Side-chain replacements in a nanobody against N(4)-acetylcytidine amidohydrolase

The target, N(4)-acetylcytidine amidohydrolase from Pseudomonadota: MQPNEITFYQRFEADILAGRKTITIRDKSESHFKAGDILRVGRFEDNQYFCTIEVLSVSPITLDELTEQHAKQENMGLDKLKEVIKTIYPNEHESWIINFKLIG

The starting nanobody: QVQLQESGGGLVQAGGSLRLSCAASGYTASTSLTGWYRQAPGKEREFVAAINFFGDTAYADSVKGRFTISRDNAKNTVYLQMNSLKPEDTAVYYCAAKRYGSRSYDYWGQGTQVTVSS

In silico complex, binder last:
């Protein structure tokens, strides 16, 4: 079973805690989460826990389907968002949007 | 396959400095995190420092202010500048890397010995 854990780059911690970042875009390896899942969140760099989130939805998406709304929910510009995803997941043709809310 | 090769280890007197290098080879897409771990005899491997895709860094408390991790993207190389070395820093230092979303490190180097004498 996949653990109920997820990490984010530490630079996103403040945005998540402030509610400015409410989605994350992941590859297939993290597409198994489902609505209602309660996840412990850590910093990617050192695995230090910093909050708990609830998954609200998980949906497939491609880079071409990303919108300004998604960019706003990621707290970055759309071109930057696409650049980041291409760099982090350079060989992925399919991505997954995980909507979430902070619960602790 | 990505391969990581450390260099720069050696013997140094307390108070001295060393710079470790971790050169990546292969054609795996960018690793999202590259880090250094160390293991002293009789102890478990412990985190030292990491640098992510954005250049953000994290350090173990025991090395903050003395060690600096950096990356040269053109050379696909990550460095660990170790200053004010103490005998307690003696260990085999390993470079490791993982992709975003991975729970464990995907790639490990063979390790390089750092010995700090009093």
């Amino acid at each position: 079973m996949q653990p109920n854990e997820i990490t984010f780059y530490q630079r996103f911690e403040a945005d998540i805690l402030a509610g400015r970042k409410t989605i994350t875009i992941r590859d297939k390896s993290e597409s198994h989460f489902k609505a209602g899942d309660i996840l412990r969140v850590g910093r990617f760099e050192d695995n230090q826990y910093f909050c708990t989130i609830e998954v609200l939805s998980v949906s497939p998406i491609t880079l071409d389907e990303l919108t300004e709304q998604h960019a706003k929910q990621e707290n970055m510009g759309l071109d930057k968002l696409k650049e980041v995803i291409k760099t982090i997941y350079p060989n992925e043709h399919e991505s997954w949007i995980i909507n979430f809310k902070l619960i602790g | 396959q990505v391969q990581l090769q450390e260099s720069g280890g050696g013997l140094v007197q307390a108070g001295g400095s060393l710079r470790l290098s971790c050169a990546a080879s292969g054609y795996t897409a960018s690793t999202s995190l590259t880090g250094w771990y160390r293991q002293a005899p009789g102890k478990e491997r412990e985190f030292v420092a990491a640098i992510n895709f954005f250049g953000d860094t994290a350090y173990a408390d025991s090395v903050k202010g003395r060690f600096t991790i950096s990356r040269d993207n053109a050379k696909n190389t990550v460095y660990l500048q170790m200053n004010s070395l103490k005998p307690e820093d003696t260990a085999v230092y390993y470079c490791a890397a993982k992709r975003y979303g991975s729970r464990s490190y995907d790639y490990w180097g063979q390790g390089t010995q750092v010995t700090v004498s009093s």

The target site combines aromatic and aliphatic residues, including Phe8, Tyr9, Phe44 and Ile88, with the charged Arg11, Arg26, Glu45 and Asp46. All three CDR loops of the binder reach it. Numbering is sequential along each chain and follows no antibody scheme. All structures and binding outcomes here are computed, not measured. Each variant is made from and compared with the template, the best design so far.

The Ser30Ile/Tyr100Trp/Gly101Pro variant is predicted to stabilize binding and becomes the template. In CDR3, Tyr100 lies against target Phe8, Tyr9, Arg26, Phe44 and Ile88. Tryptophan keeps these neighbors, adds Thr7 and Tyr89, and trades hydrogen bonds to Arg26 and the Tyr9 backbone for one to Tyr89. Binder Pro101 only grazes the target, and Ile30 in CDR1 makes no lasting contact. The larger ring may fill the site better, but the three replacements share the credit.

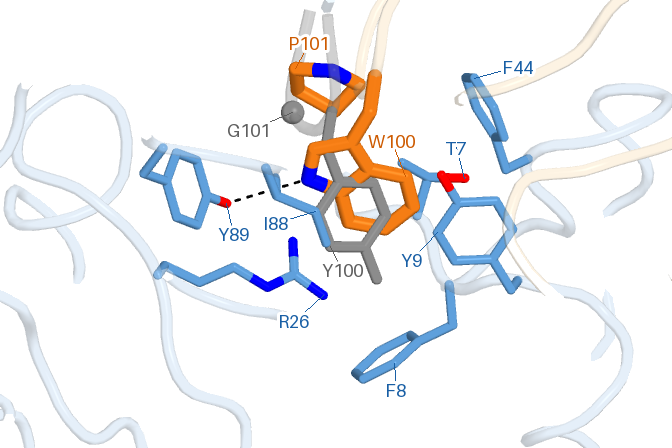
Tyr100Trp and Gly101Pro near target Tyr9, Arg26, Phe44 and Tyr89, with old side chains gray, new ones orange and target residues blue. These views use one predicted model apiece and draw its polar contacts as dashes; the discussion ignores those that don't recur across predictions.

The Phe53Ile variant, set against the template, is a stronger predicted binder and is carried forward. Both side chains at this CDR2 position touch target Tyr9 and Thr87. The adjacent binder Phe54 leaves target Phe12 and gains Thr87 and Ile88, so the smaller isoleucine may give its neighbor room to settle.

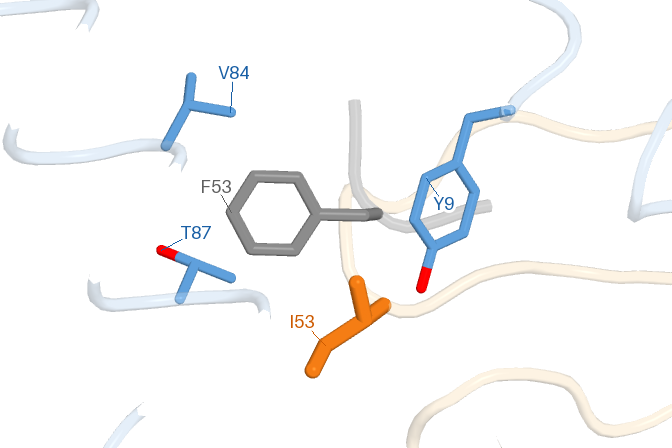
Phe53Ile beside target Tyr9, Val84 and Thr87.

Where Asp56Val is made, predicted affinity falls sharply, and the template stands. Asp56 in CDR2 forms a salt bridge with target Arg11, which valine cannot do. The variant has no reliable modelled placement, suggesting that the charge pair helps position the loop.

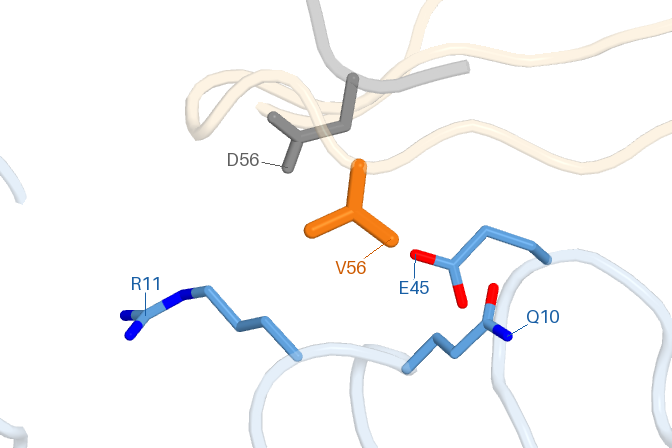
Asp56Val with target Gln10, Arg11 and Glu45.

What Trp100Phe does to modelled binding is weaken it greatly, so tryptophan stays. Phenylalanine holds none of the indole's contacts steadily and has no donor for the hydrogen bond to target Tyr89. Binder Lys98 also loses its hydrogen bonds to target Asn47 and the Phe44 backbone, so the disturbance appears to spread along CDR3.

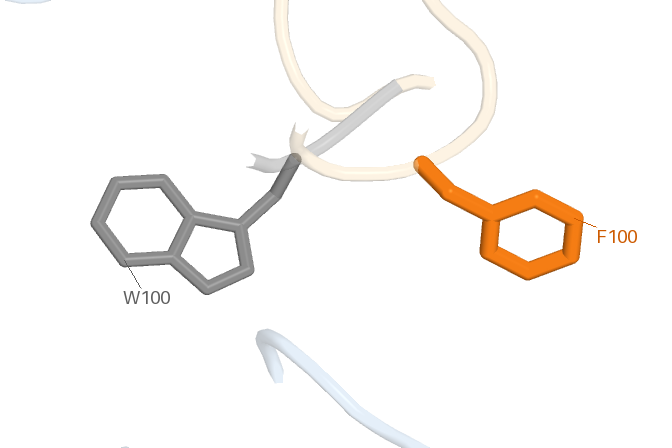
Trp100Phe, with the old binder laid onto the new pose.

For Ser102Gly/Tyr105Ile, the computed verdict is strongly destabilizing for binding, and neither is kept. Both CDR3 positions are peripheral: residue 102 brushes target Met1 and Phe44 before and after, while residue 105 loses a faint contact with target Glu45. Yet the binder shifts, and its Ile53 and Phe54 leave target Thr87. Glycine's flexibility or the missing tyrosine ring may alter the loop's shape.

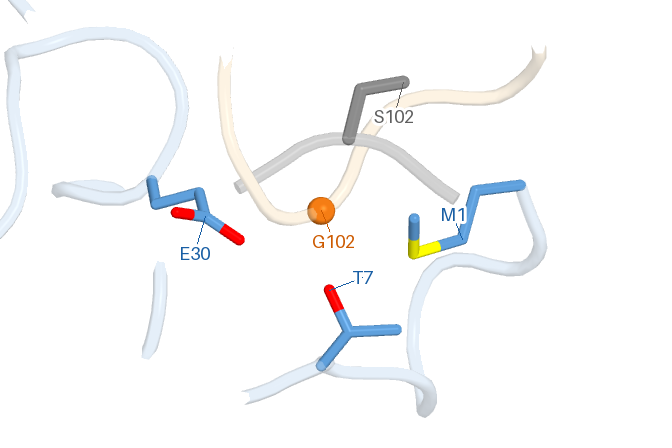
Ser102Gly near target Met1, Thr7 and Glu30, with the old binder laid onto the new pose.

The Phe54Met/Arg103His variant is predicted to bind far more weakly than the template and is dropped. In the template, Phe54 of CDR2 rests against target Tyr9, Arg11, Val84, Thr87 and Ile88, while Arg103 of CDR3 touches target Met1 and Asn47 and pairs with Glu5. The variant cannot be placed with confidence, and losing the ring, the charge or both could be responsible.

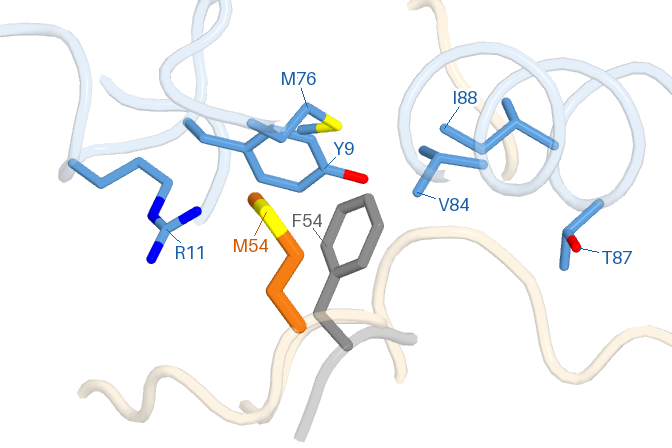
Phe54Met among target Tyr9, Arg11, Val84, Thr87 and Ile88.

With Phe54His/Asp56Asn, expected affinity drops steeply, and the template is unchanged. No dependable complex emerges. Histidine offers a more polar ring to the patch around target Val84 and Ile88, and asparagine lacks the charge that pairs with target Arg11. Either could unseat CDR2.

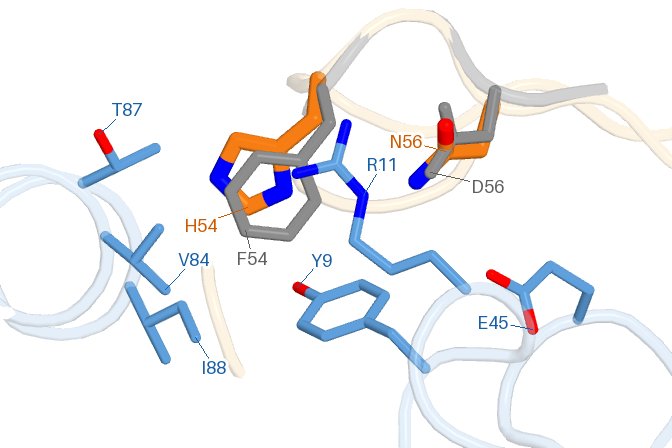
Phe54His and Asp56Asn near target Tyr9, Arg11, Glu45 and Val84, with the variant laid onto the earlier design's pose.

Ser102Arg/Ser104Glu strengthens predicted binding and gives the new template. In CDR3, Ser104 has no stable target contact, whereas glutamate hydrogen-bonds to the backbone of target Met1. Binder Arg102, like the serine before it, only skims target Met1 and Phe44. The new bond may help, although the replacements are not separated, and the gain comes despite binder Arg103 losing its salt bridge to target Glu5.

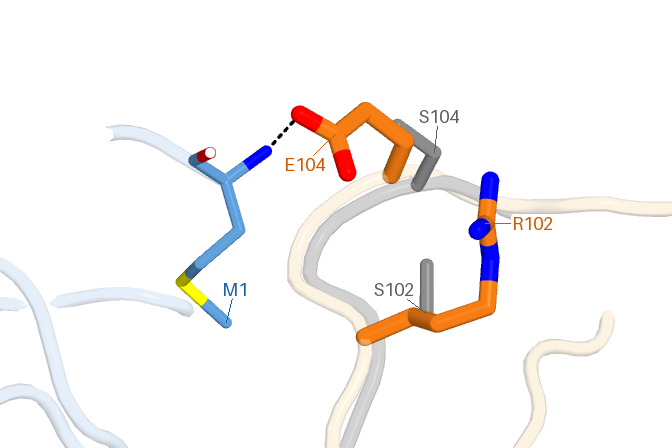
Ser102Arg and Ser104Glu beside target Met1.

The prediction for Leu33Ser/Phe54Met/Lys98Ser is a large destabilization of binding, and the variant is set aside. In CDR1, Ser33 keeps target Phe44 but loses Glu45. Binder Met54 retains target Tyr9 and Arg11 without reaching Val84, Thr87 or Ile88. In CDR3, Ser98 lacks lysine's hydrogen bonds to target Phe44 and Asn47. The pose shifts, and with all three loops changed, no single cause can be assigned.

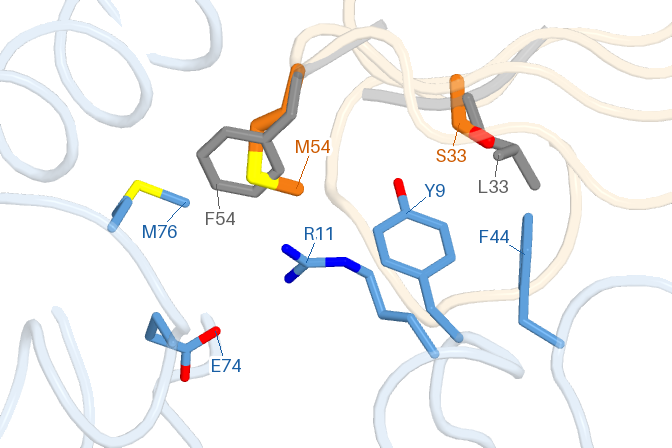
Phe54Met and Leu33Ser near target Tyr9, Arg11 and Phe44, with the old binder laid onto the new pose.

Set against the template, Phe54Pro is a far weaker binder in the model and is not retained. Proline only grazes target Arg11 where phenylalanine spans a broad patch, and binder Ile53 comes away from target Tyr9 and Thr87. Both the lost aromatic surface and proline's backbone constraint may contribute.

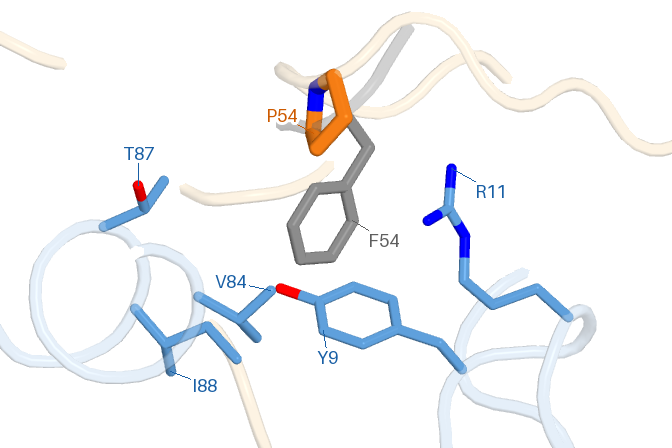
Phe54Pro with target Tyr9, Arg11, Val84, Thr87 and Ile88.

Where Ala50Pro is made, computed affinity is roughly preserved, and the template keeps alanine. Either residue at this CDR2 position scarcely reaches target Glu45. Binder Ala58 loses its contact with that glutamate at little apparent cost.

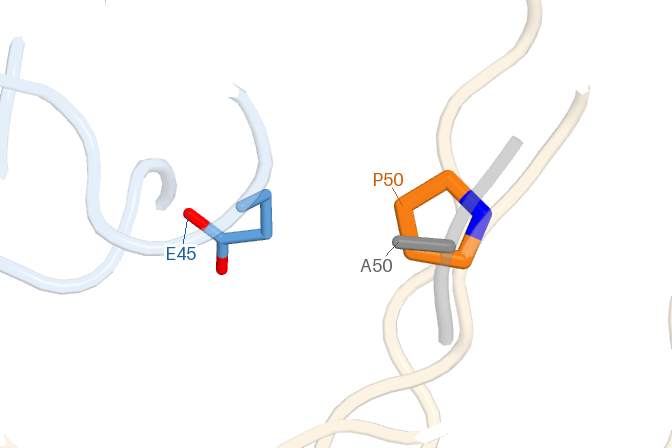
Ala50Pro beside target Glu45.

What Tyr105Asp does to predicted binding is weaken it severely, so tyrosine remains. The ring only brushes target Glu45 and Asn47, and aspartate makes no persistent contact, so direct contacts explain little. However, hydrogen bonds from binder Lys98 to target Phe44 and from binder Arg103 to target Asn47 disappear. Tyrosine may support the shape of CDR3, which would also fit the earlier variant containing Ile105.

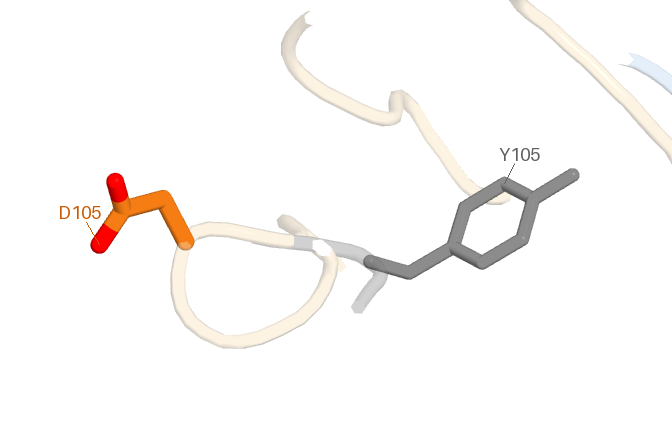
Tyr105Asp, with the old binder laid onto the new pose.

For Trp100Tyr, the computed verdict is strongly destabilizing for binding, and the reversion is dropped. Tyrosine fails to settle into the indole's site around target Tyr9, Arg26 and Tyr89, and binder Lys98 loses its hydrogen bonds. Since tyrosine does occupy this site in the starting design, its fit seems to depend on other residues, perhaps the adjacent binder Pro101.

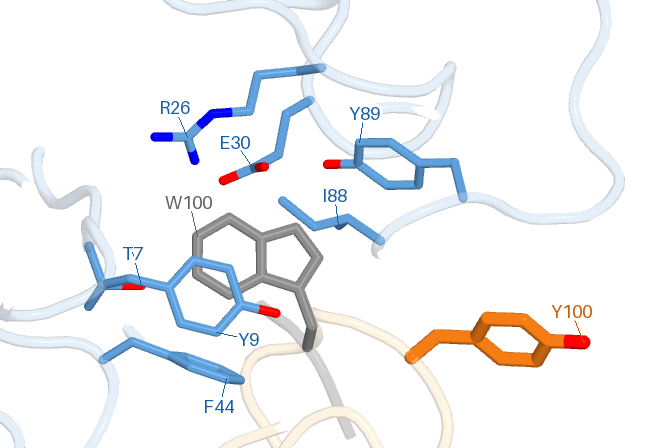
Trp100Tyr with target Tyr9, Arg26, Phe44, Ile88 and Tyr89.

The Asp56Leu variant is a much weaker predicted binder than the template and is discarded. Like valine, leucine cannot form the salt bridge to target Arg11, and again no trustworthy pose results. Nonpolar bulk appears to be no substitute for the charge.

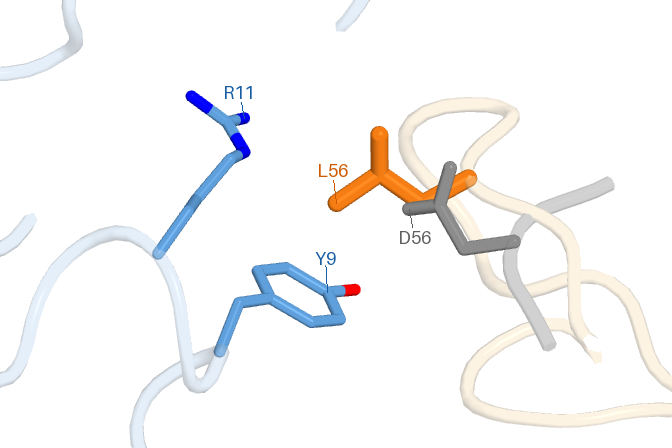
Asp56Leu beside target Tyr9 and Arg11.

With Leu33Arg/Ile53Thr/Arg103His, modelled affinity falls a long way, and the template holds. Binder Arg33 still meets target Phe44 and Glu45, and binder Thr53 still meets target Tyr9 and Thr87, though both are more polar than before. Binder His103 touches target Asn47 but loses the hydrogen bonds to it and the contact with Met1. Binder Lys98 also loses its bond to Asn47. Poorer hydrophobic packing and a looser CDR3 are both plausible causes.

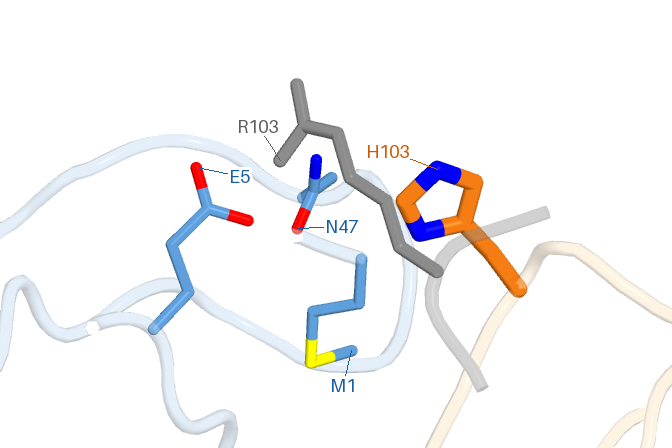
Arg103His near target Met1, Glu5 and Asn47.

Phe54Leu/Pro101Asp greatly weakens expected binding and is not carried forward. Leucine keeps the ring's target neighbors except Val84. Binder residue 101 moves from target Glu30 to Ser29, while binder Trp100 loses target Thr7 and hydrogen bonds from CDR3 to target Asn47 break. Aspartate may relax the loop or be repelled by Glu30, but its effect cannot be separated from leucine's.

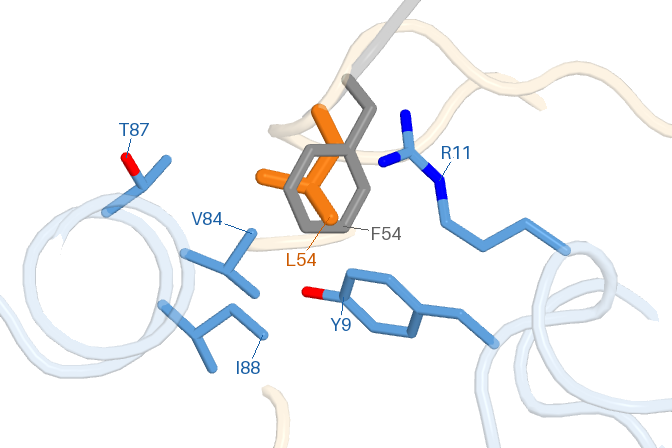
Phe54Leu among target Tyr9, Arg11, Val84, Thr87 and Ile88.

The best design carries Ser30Ile/Phe53Ile/Tyr100Trp/Gly101Pro/Ser102Arg/Ser104Glu. It is predicted to bind far better than the starting nanobody, with a confidently modelled interface.

Its sequence: QVQLQESGGGLVQAGGSLRLSCAASGYTAITSLTGWYRQAPGKEREFVAAINIFGDTAYADSVKGRFTISRDNAKNTVYLQMNSLKPEDTAVYYCAAKRWPRREYDYWGQGTQVTVSS

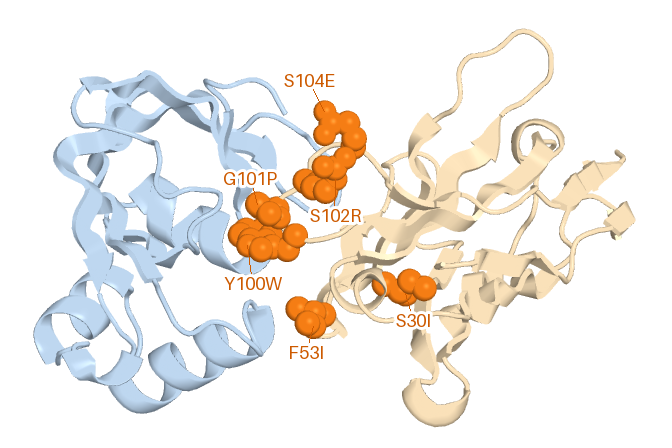
The final complex, with the target pale blue, the binder pale orange and side chains that differ from the start as orange spheres.

The predictions favor a binder with two aromatic anchors and a charge pair: Trp100 in the site lined by target Phe8, Tyr9, Arg26 and Tyr89, Phe54 across target Tyr9, Val84, Thr87 and Ile88, and Asp56 opposite target Arg11. At binder position 53 they prefer isoleucine to phenylalanine, and they favor keeping Tyr105 despite its slight contact. Evidence from combined replacements, which is less certain, supports binder Leu33 against target Phe44, Pro101 beside the tryptophan, and hydrogen bonds from binder Lys98, Arg103 and Glu104 to target Asn47 and the backbones of Phe44 and Met1. The predictions disfavor smaller rings at binder position 100, proline at 54 and nonpolar residues at 56. Every other replacement of Phe54 tried also occurs in a variant with much weaker predicted binding, so that ring is best kept.